Mutational analysis of a nanobody designed against MntR

The target was the bacterial transcriptional regulator MntR: MLTSTLEDYLEAIIILTKKNKKARIKDIGQHLKVKNPSVVSAVSTLIENGYARQKRYSHVELTQKGRIAAEQIHQKHKTIAKFLKDILKIDEHTAKKDACKIEHIISPQTYKKILLALEETER

The starting nanobody, numbered sequentially along its chain, was: QVQLVESGGGLVQPRGSLRLSCAASGFSIRYYLMSWYRQAPGKEREMVSTIIGLDDYTNYSDSVKGRFTISRDNAKNTVYLHMNSLKPEDTAVYYCNAIAGDWNPWGQGTQVTVSS

Co-folded model of the target and the binder:
């Protein structure tokens, strides 16, 4: 079962992997502002559910299933943030912060309307 | 109406190259995770490559990494798969896919055959 908390971990892993080629336990903790025992617990759950695997030297890799999930979550976050910033004219910091919360609870119907609104403004 | 139409498949010799196209209508590919999958006879459909719209982030399966390139043209609303150094094991029907919440359209597929 993929919780909103575990979604945050998947997104953190893909962001860190893009930035540093690897996602280490300590870097995940710094990114999410959580302590290492919490990171280890969440990563263990992701591994058990087939989203991640742990490699030598304490870094975490996403499986193909995990990469797909993480890419979708990250795209959703960025899209919602863009909508808040560009359409609703919310400052960038607040838009990113609110998008992080909204992405976990938003219905597919509402998300699709956000996408349509963004597409319309880009004409 | 949302539609994905693949094209560009065909018969090709080993070490050859081929470009597949996926033309999308009814939505802008820019905002969706777009993927190529393939299915060889008697095997499960497997992911080949993905591209995510806002960051142009790409991923590849290990079997195609370094040989295949996914790209897109937002003006033409089309996703491409450039396939180089083709091998007989690349023989499959190739499918384009988009994921948008609960909506998950697939194209009809295009056959790629690499002669043995």
């Amino acid at each position: 079962m993929l919780t909103s908390t575990l979604e945050d971990y998947l997104e953190a892993i893909i962001i860190l992997t893009k930035k540093n080629k690897k996602a280490r336990i300590k870097d995940i903790g710094q990114h999410l502002k959580v302590k290492n025992p919490s990171v280890v617990s969440a990563v263990s759950t992701l591994i058990e559910n087939g989203y991640a695997r742990q490699k030598r030297y304490s870094h975490v890799e996403l499986t193909q299933k995990g990469r797909i999930a993480a890419e979708q979550i990250h795209q959703k976050h960025k899209t919602i943030a863009k909508f808040l910033k560009d359409i609703l004219k919310i400052d960038e910091h607040t838009a990113k912060k609110d998008a992080c919360k909204i992405e976990h609870i938003i219905s597919p119907q509402t998300y699709k309307k956000i996408l349509l609104a963004l597409e319309e403004t880009e004409r | 109406q949302v539609q994905l139409v693949e094209s560009g498949g065909g018969l090709v010799q080993p070490r050859g190259s081929l470009r597949l196209s996926c033309a999308a209508s009814g939505f802008s590919i820019r905002y969706y995770l777009m993927s190529w999958y393939r299915q060889a006879p008697g095997k499960e459909r497997e992911m080949v490559s993905t591209i995510i719209g806002l960051d142009d982030y790409t991923n590849y399966s290990d079997s195609v990494k370094g040989r295949f390139t996914i790209s897109r043209d937002n003006a033409k609303n089309t996703v491409y798969l450039h396939m180089n150094s083709l091998k007989p094991e690349d023989t499959a029907v190739y499918y384009c896919n988009a994921i948008a919440g609960d909506w998950n359209p697939w194209g009809q597929g295009t056959q790629v055959t690499v002669s043995s």

All structures and binding effects described here were predicted by computation, and none was measured.

The first round introduced Tyr32Ile into CDR1 of the nanobody and was predicted to impair binding. Tyr32 had rested against Leu115 of the target, whereas the mutant could not be placed on MntR with confidence. A shorter, beta-branched side chain may have been unable to reach that leucine. The starting design remained the current lead.

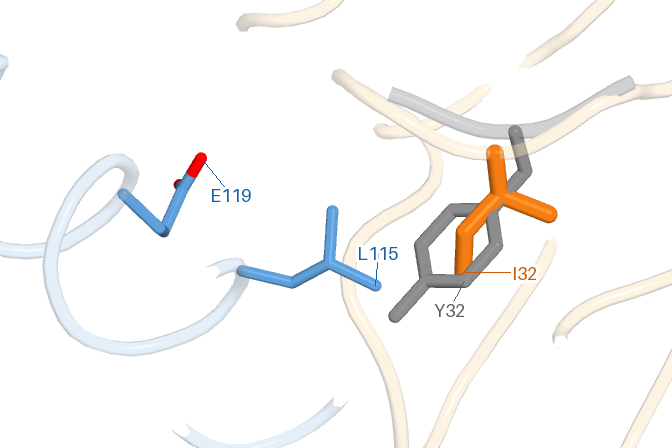
Tyr32Ile is shown near target Leu115 and Glu119, with the old side chain in gray, the new one in orange and target residues in blue. The close-ups each come from a single predicted structure, whose polar contacts are dashed; the text follows the consensus of the predictions, so the two can differ.

Arg30His, also in CDR1, underperformed in silico. Arg30 had formed a salt bridge with target Glu122, although it also lay near the positive charge of target Lys82. Histidine is shorter and mostly neutral, so it would probably relieve the repulsion at the cost of the salt bridge. No reliable complex emerged, and the mutation was dropped.

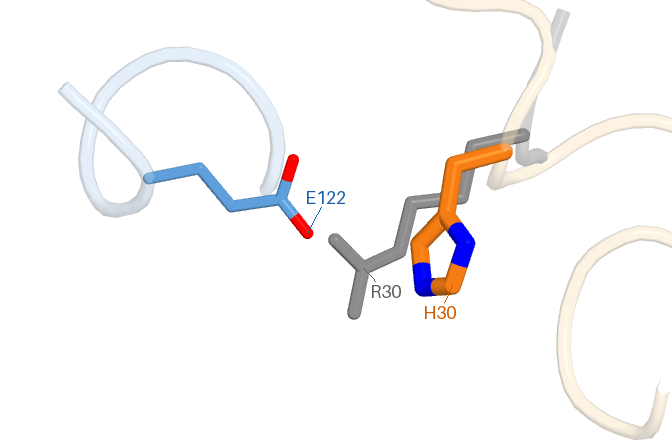
Arg30His is shown beside target Glu122.

The third round combined Tyr31Arg in CDR1 with Thr50Lys and Ile52His in CDR2, and the variant was predicted to bind worse. Tyr31 had lain against target Leu115, Leu118, Glu119 and Glu122, Thr50 had hydrogen-bonded to target Glu71, and Ile52 had touched Glu71 and Gln75. The variant's binding mode was uncertain, and this round alone could not assign the loss to any one mutation. The set was discarded.

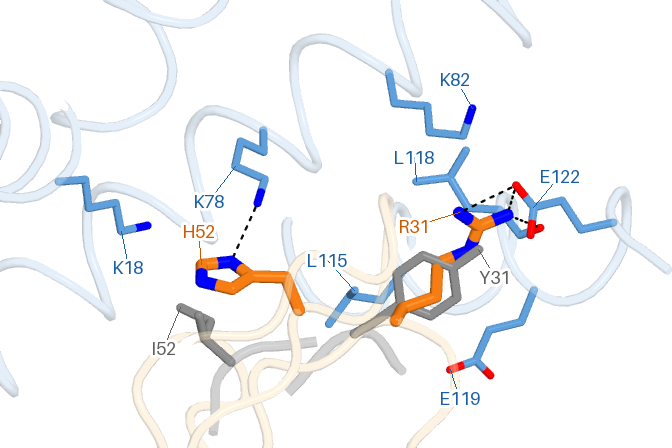
Tyr31Arg and Ile52His are shown with target residues including Lys78, Leu115, Leu118 and Glu122.

Ile52Phe was predicted to be harmless, performing about as well as the current lead without replacing it. The phenylalanine kept the contact with target Glu71 but lost the one with Gln75. This CDR2 position thus appeared to have room for a ring, although extra hydrophobic bulk brought no evident benefit among such polar neighbours.

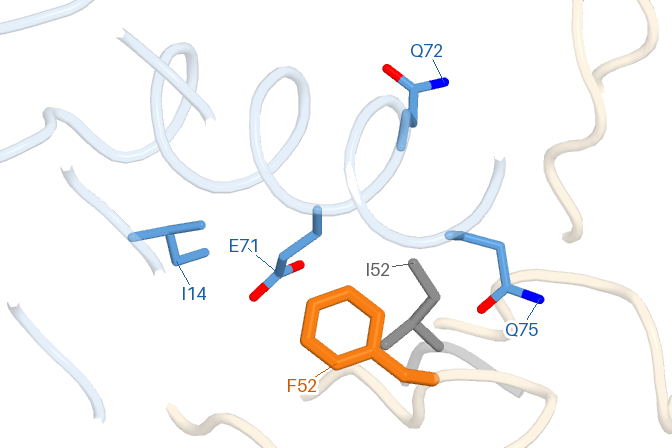
Ile52Phe is shown with target Ile14, Glu71, Gln72 and Gln75.

In the fifth round, Arg30Ser was predicted to be harmful and was rejected. Serine cannot reproduce the salt bridge to target Glu122, and the mutant had no well-defined position on MntR. Together with the histidine result, this suggested that the long, positive side chain contributed more than its proximity to target Lys82 cost.

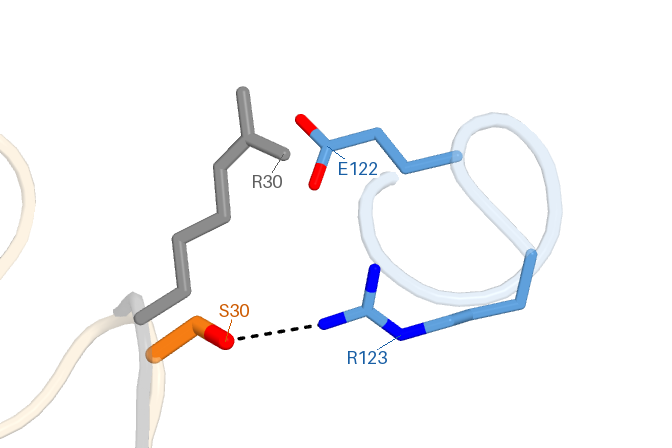
Arg30Ser is shown near target Glu122 and Arg123.

Tyr32Phe, Ile52Thr and Leu54Val were introduced together and were predicted to impair binding. The original residues had met the target at Leu115, at Glu71 and Gln75, and at Lys78 and Thr79, respectively. The mutations removed a hydroxyl from CDR1 and shortened both CDR2 side chains, which may have loosened the fit. There was no dependable structure to check this against, and none was kept.

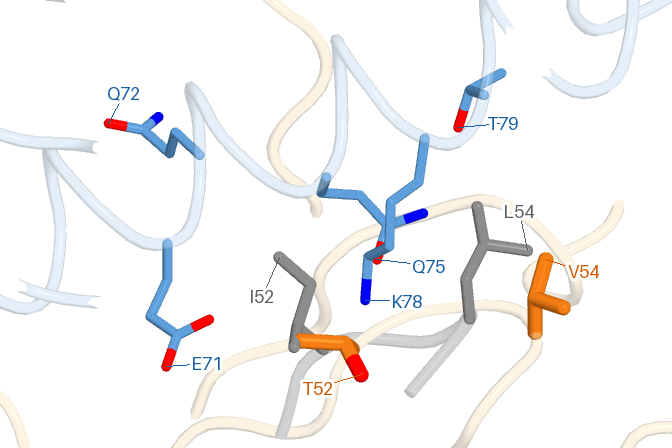
Ile52Thr and Leu54Val are shown with target Glu71, Gln72, Gln75, Lys78 and Thr79.

Tested alone, Tyr31Arg underperformed the starting design in silico. Besides packing against target Leu115 and Leu118, the tyrosine had made a hydrogen bond to Glu122 and a backbone hydrogen bond to Gln75. Arginine could in principle pair with the nearby glutamates, yet no convincing complex was obtained. An aromatic ring probably suited this partly hydrophobic patch better than a flexible, charged chain, and Tyr31 stayed.

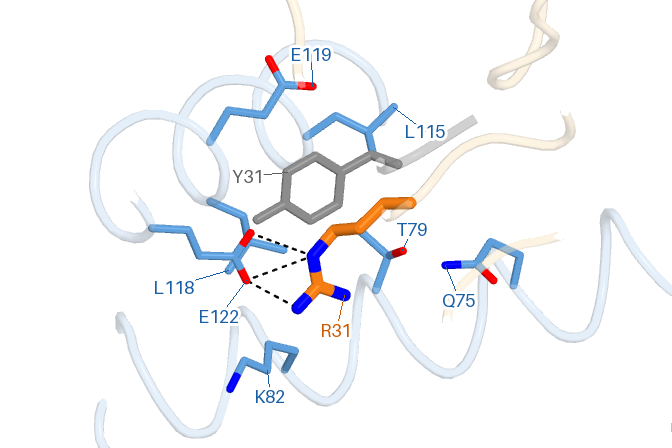
Tyr31Arg is shown among target residues including Gln75, Leu115, Leu118, Glu119 and Glu122.

The eighth round joined Leu33Phe in CDR1 to Tyr57Asn and Asn59Asp in CDR2, a combination predicted to be harmful. All the original residues had contacted target Glu71, Asn59 through a hydrogen bond, and Tyr57 had also touched target Lys18. Placing aspartate beside a glutamate was one plausible cause, but the changes in size could equally have mattered. The variant's orientation on MntR was unresolved, and it was set aside.

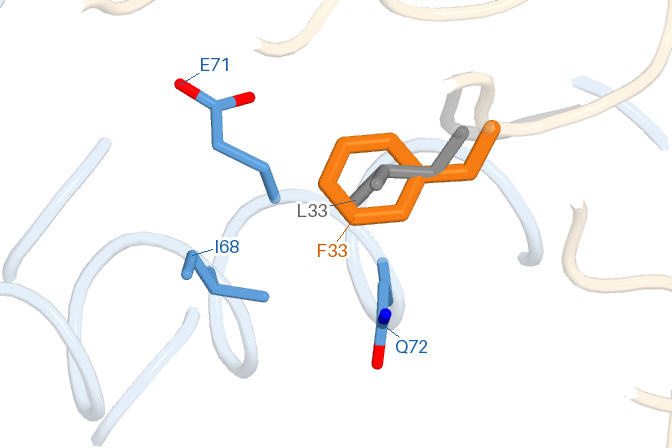
Leu33Phe is shown with target Ile68, Glu71 and Gln72.

The single mutant Leu33Tyr was predicted to bind worse. Leu33 had sat against target Glu71, while the tyrosine variant yielded no trustworthy arrangement. Both variants with an aromatic residue here had now fared poorly, hinting at limited space, although only this round isolated the position. Leucine was retained.

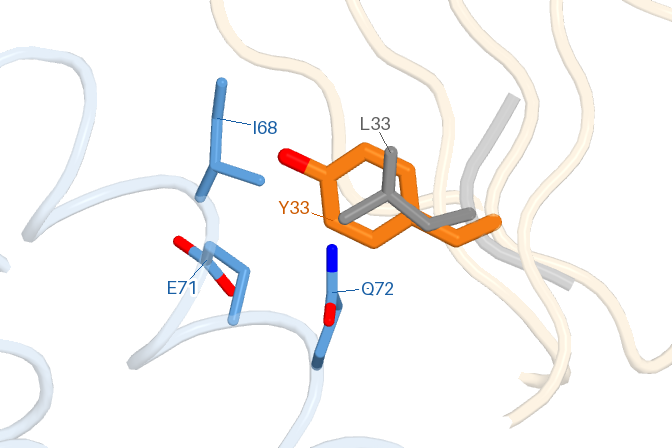
Leu33Tyr is shown with target Ile68, Glu71 and Gln72.

Asn59Val, in the tenth round, was predicted to impair binding. Valine cannot make the side-chain hydrogen bond that asparagine could offer target Glu71, and it may be too short to compensate by packing elsewhere. Its own contacts could not be established, and the starting design was still the current lead.

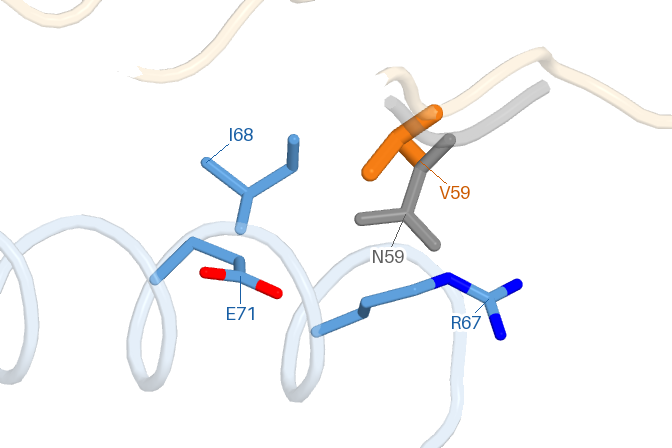
Asn59Val is shown near target Arg67, Ile68 and Glu71.

Tyr57Met in CDR2 was predicted to improve binding. Where tyrosine had touched target Lys18 and Glu71, methionine lay against Ile14, Ile15, Lys18 and His74. Its flexible, nonpolar chain apparently reached a hydrophobic surface that the rigid ring had missed. Nearby in the nanobody, Thr50 gained packing against target Glu71, while Ile52 came into contact with target His74 and Asp55 hydrogen-bonded to it. This variant became the current lead.

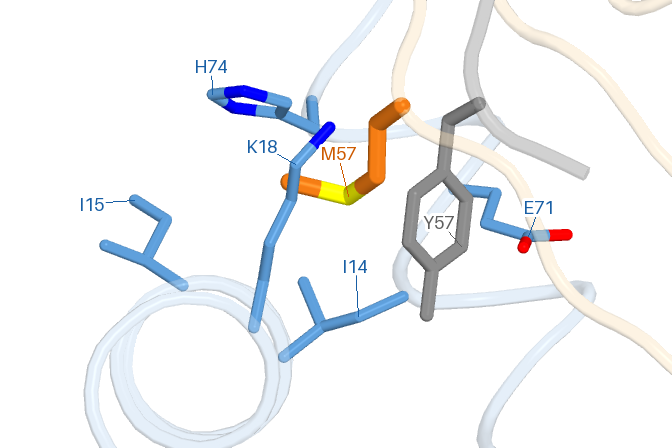
Tyr57Met is shown with target Ile14, Ile15, Lys18, Glu71 and His74.

Adding Ser28Arg in CDR1 gave a design that outperformed the current lead in silico. Serine had simply rested against target Glu119. Arginine kept that contact and added a backbone hydrogen bond to Glu119 and a salt bridge with Glu122, consistent with a long cation complementing this acidic stretch of helix. Elsewhere, nanobody Tyr32 gained a contact with Glu119, and Asp55 regained the salt bridge to target Lys78 seen in the starting design. The mutation was carried forward.

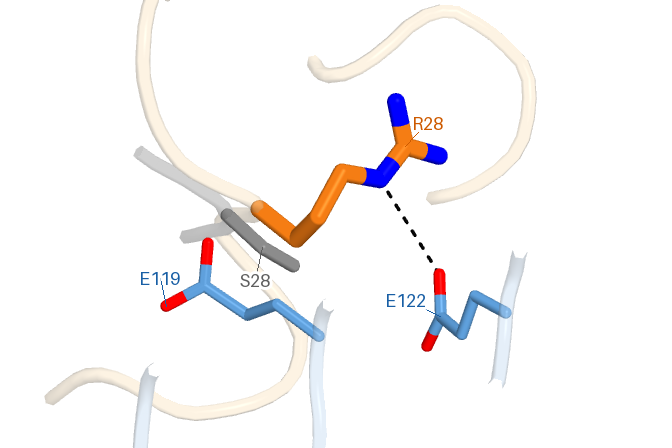
Ser28Arg is shown beside target Glu119 and Glu122.

In CDR3, Asp102Phe left predicted binding essentially unchanged. The aspartate had touched target Pro108, whereas phenylalanine lay against Tyr111, Lys112 and Leu115. At the same time, target Glu119 lost its backbone hydrogen bond with nanobody Arg28 and its contact with Tyr32. The new packing may have been offset by these losses in CDR1, and the mutation was not adopted.

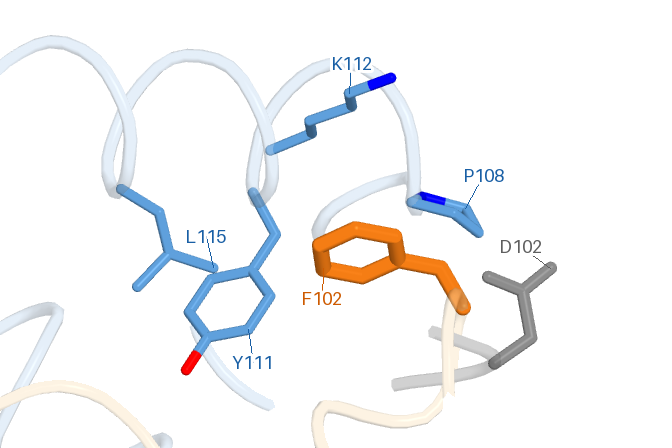
Asp102Phe is shown with target Pro108, Tyr111, Lys112 and Leu115.

The fourteenth round tested Ile52His alone, and it was predicted to improve binding greatly. Isoleucine had packed against target Glu71, His74 and Gln75. Histidine stayed against Glu71 and His74 while forming hydrogen bonds to Glu71 and Lys78. Since phenylalanine had made little difference, albeit in an earlier design, the benefit probably came from the ring's polar nitrogens. Framework Met47 also gained a backbone hydrogen bond to target Gln64, although Tyr31 lost its bond to target Gln75 and its contact with Lys82, and Met57 parted from target Ile14. The mutation entered the current lead, showing that the combination in the third round had been a poor guide to its individual worth.

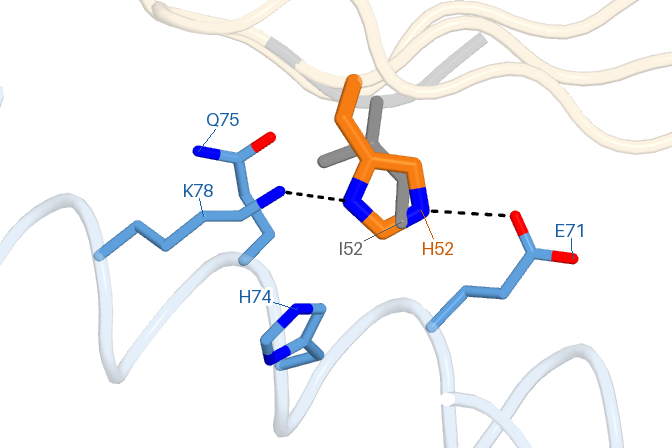
Ile52His is shown with target Glu71, His74, Gln75 and Lys78.

Ile99Arg in CDR3 was predicted to be harmful and was not kept. Both side chains lay against target Gln72, so the contacts did not explain the result. One possibility was that arginine brought a charge into the interface without finding a partner for it.

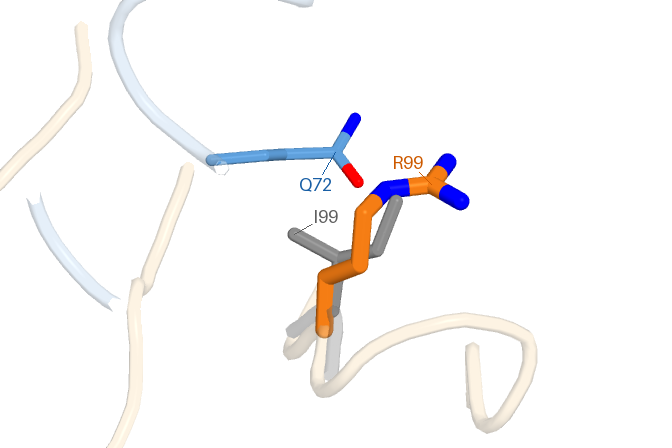
Ile99Arg is shown beside target Gln72.

The sixteenth round combined Tyr32Leu, Asn59Leu and Trp103Ile, one in each CDR, and the variant was predicted to bind better. Leu32 kept the contact with target Leu115 but gave up the tyrosine's hydrogen bonds to Lys112 and Glu119. Leu59 lost the hydrogen bond to target Glu71, yet still packed there and also reached Ile14. Ile103 only grazed target Lys112, against which tryptophan had rested. Elsewhere, nanobody Arg30 and Tyr31 gained packing with target Glu122 and Lys82, respectively, framework Arg45 made a backbone hydrogen bond to target Gln64, and Ala100 lost touch with target Tyr111.

Leucine's longer reach might explain the contrast with isoleucine at position 32 and valine at position 59. However, the surrounding design had changed and none of these mutations was tested alone, so none could be credited individually. All three passed into the current lead.

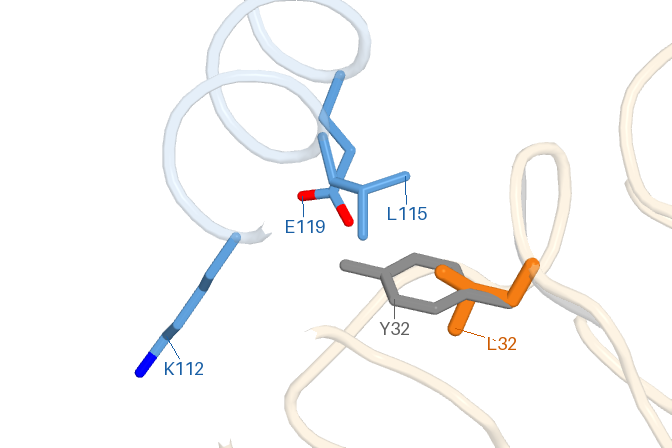
Tyr32Leu is shown with target Lys112, Leu115 and Glu119.

Thr50His in CDR2 was predicted to impair binding severely and was rejected. Threonine had both packed against and hydrogen-bonded to target Glu71, whereas histidine kept only the packing. Nanobody His52 and Leu59 gained contacts with target Gln75 and Arg67, respectively, but Arg45 lost its backbone bond to target Gln64. The site appeared to favor a small hydroxyl-bearing residue, with the larger ring perhaps shifting the surrounding interface.

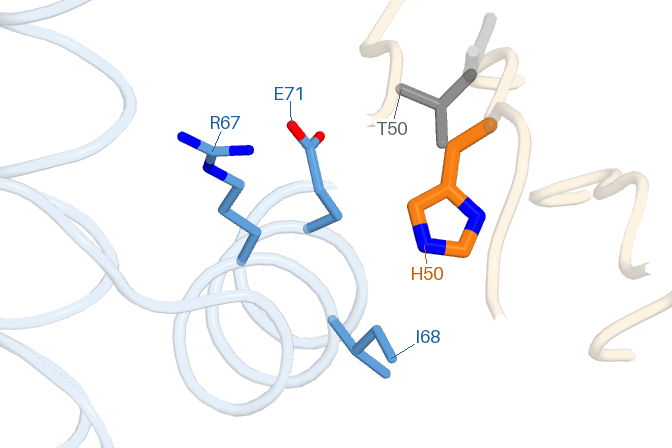
Thr50His is shown with target Arg67, Ile68 and Glu71.

The best design overall came from the sixteenth round and carried Ser28Arg, Tyr32Leu, Ile52His, Tyr57Met, Asn59Leu and Trp103Ile. It was predicted to bind far better than the starting nanobody.

Its sequence was: QVQLVESGGGLVQPRGSLRLSCAASGFRIRYLLMSWYRQAPGKEREMVSTIHGLDDMTLYSDSVKGRFTISRDNAKNTVYLHMNSLKPEDTAVYYCNAIAGDINPWGQGTQVTVSS

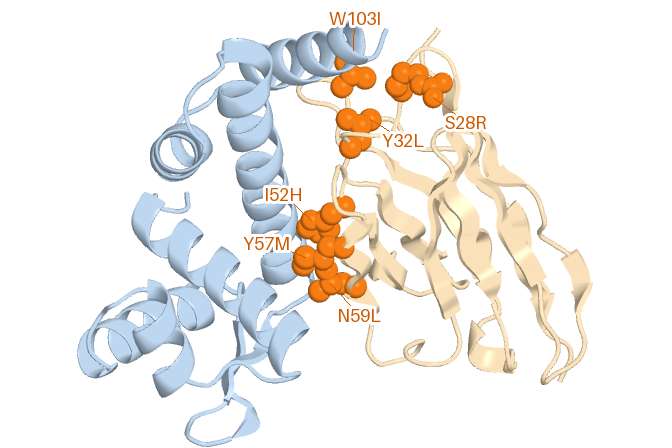
The whole final complex is shown with MntR in pale blue, the nanobody in pale orange and the side chains that differ from the start as orange spheres.

Taken together, the predictions favored a binder whose CDR2 met target Glu71 and Lys78 with well-placed polar groups: a small hydroxyl at position 50, a hydrogen-bonding histidine at 52 and, though never varied, the salt-bridging Asp55. Beside these, they favored a flexible, nonpolar methionine at 57, next to target Lys18 and His74. In CDR1, the preferred residues were tyrosine at 31, leucine at 33, and arginines at 28 and 30 facing target Glu119 and Glu122, with Arg30 holding the salt bridge in the best design. Leucines at 32 and 59, against target Leu115 and Ile14, were supported only in combination with Ile103.

The predictions disfavored a bulky residue at position 50, removal of the arginine at 30, arginine at 31 or 99, tyrosine at 33, and the beta-branched replacements tried at 32 and 59. Phenylalanine at 52 or 102 was tolerated but brought no gain. In these models, MntR rewarded side chains that matched the local charge and polarity of its helices, while added bulk alone did not improve predicted binding.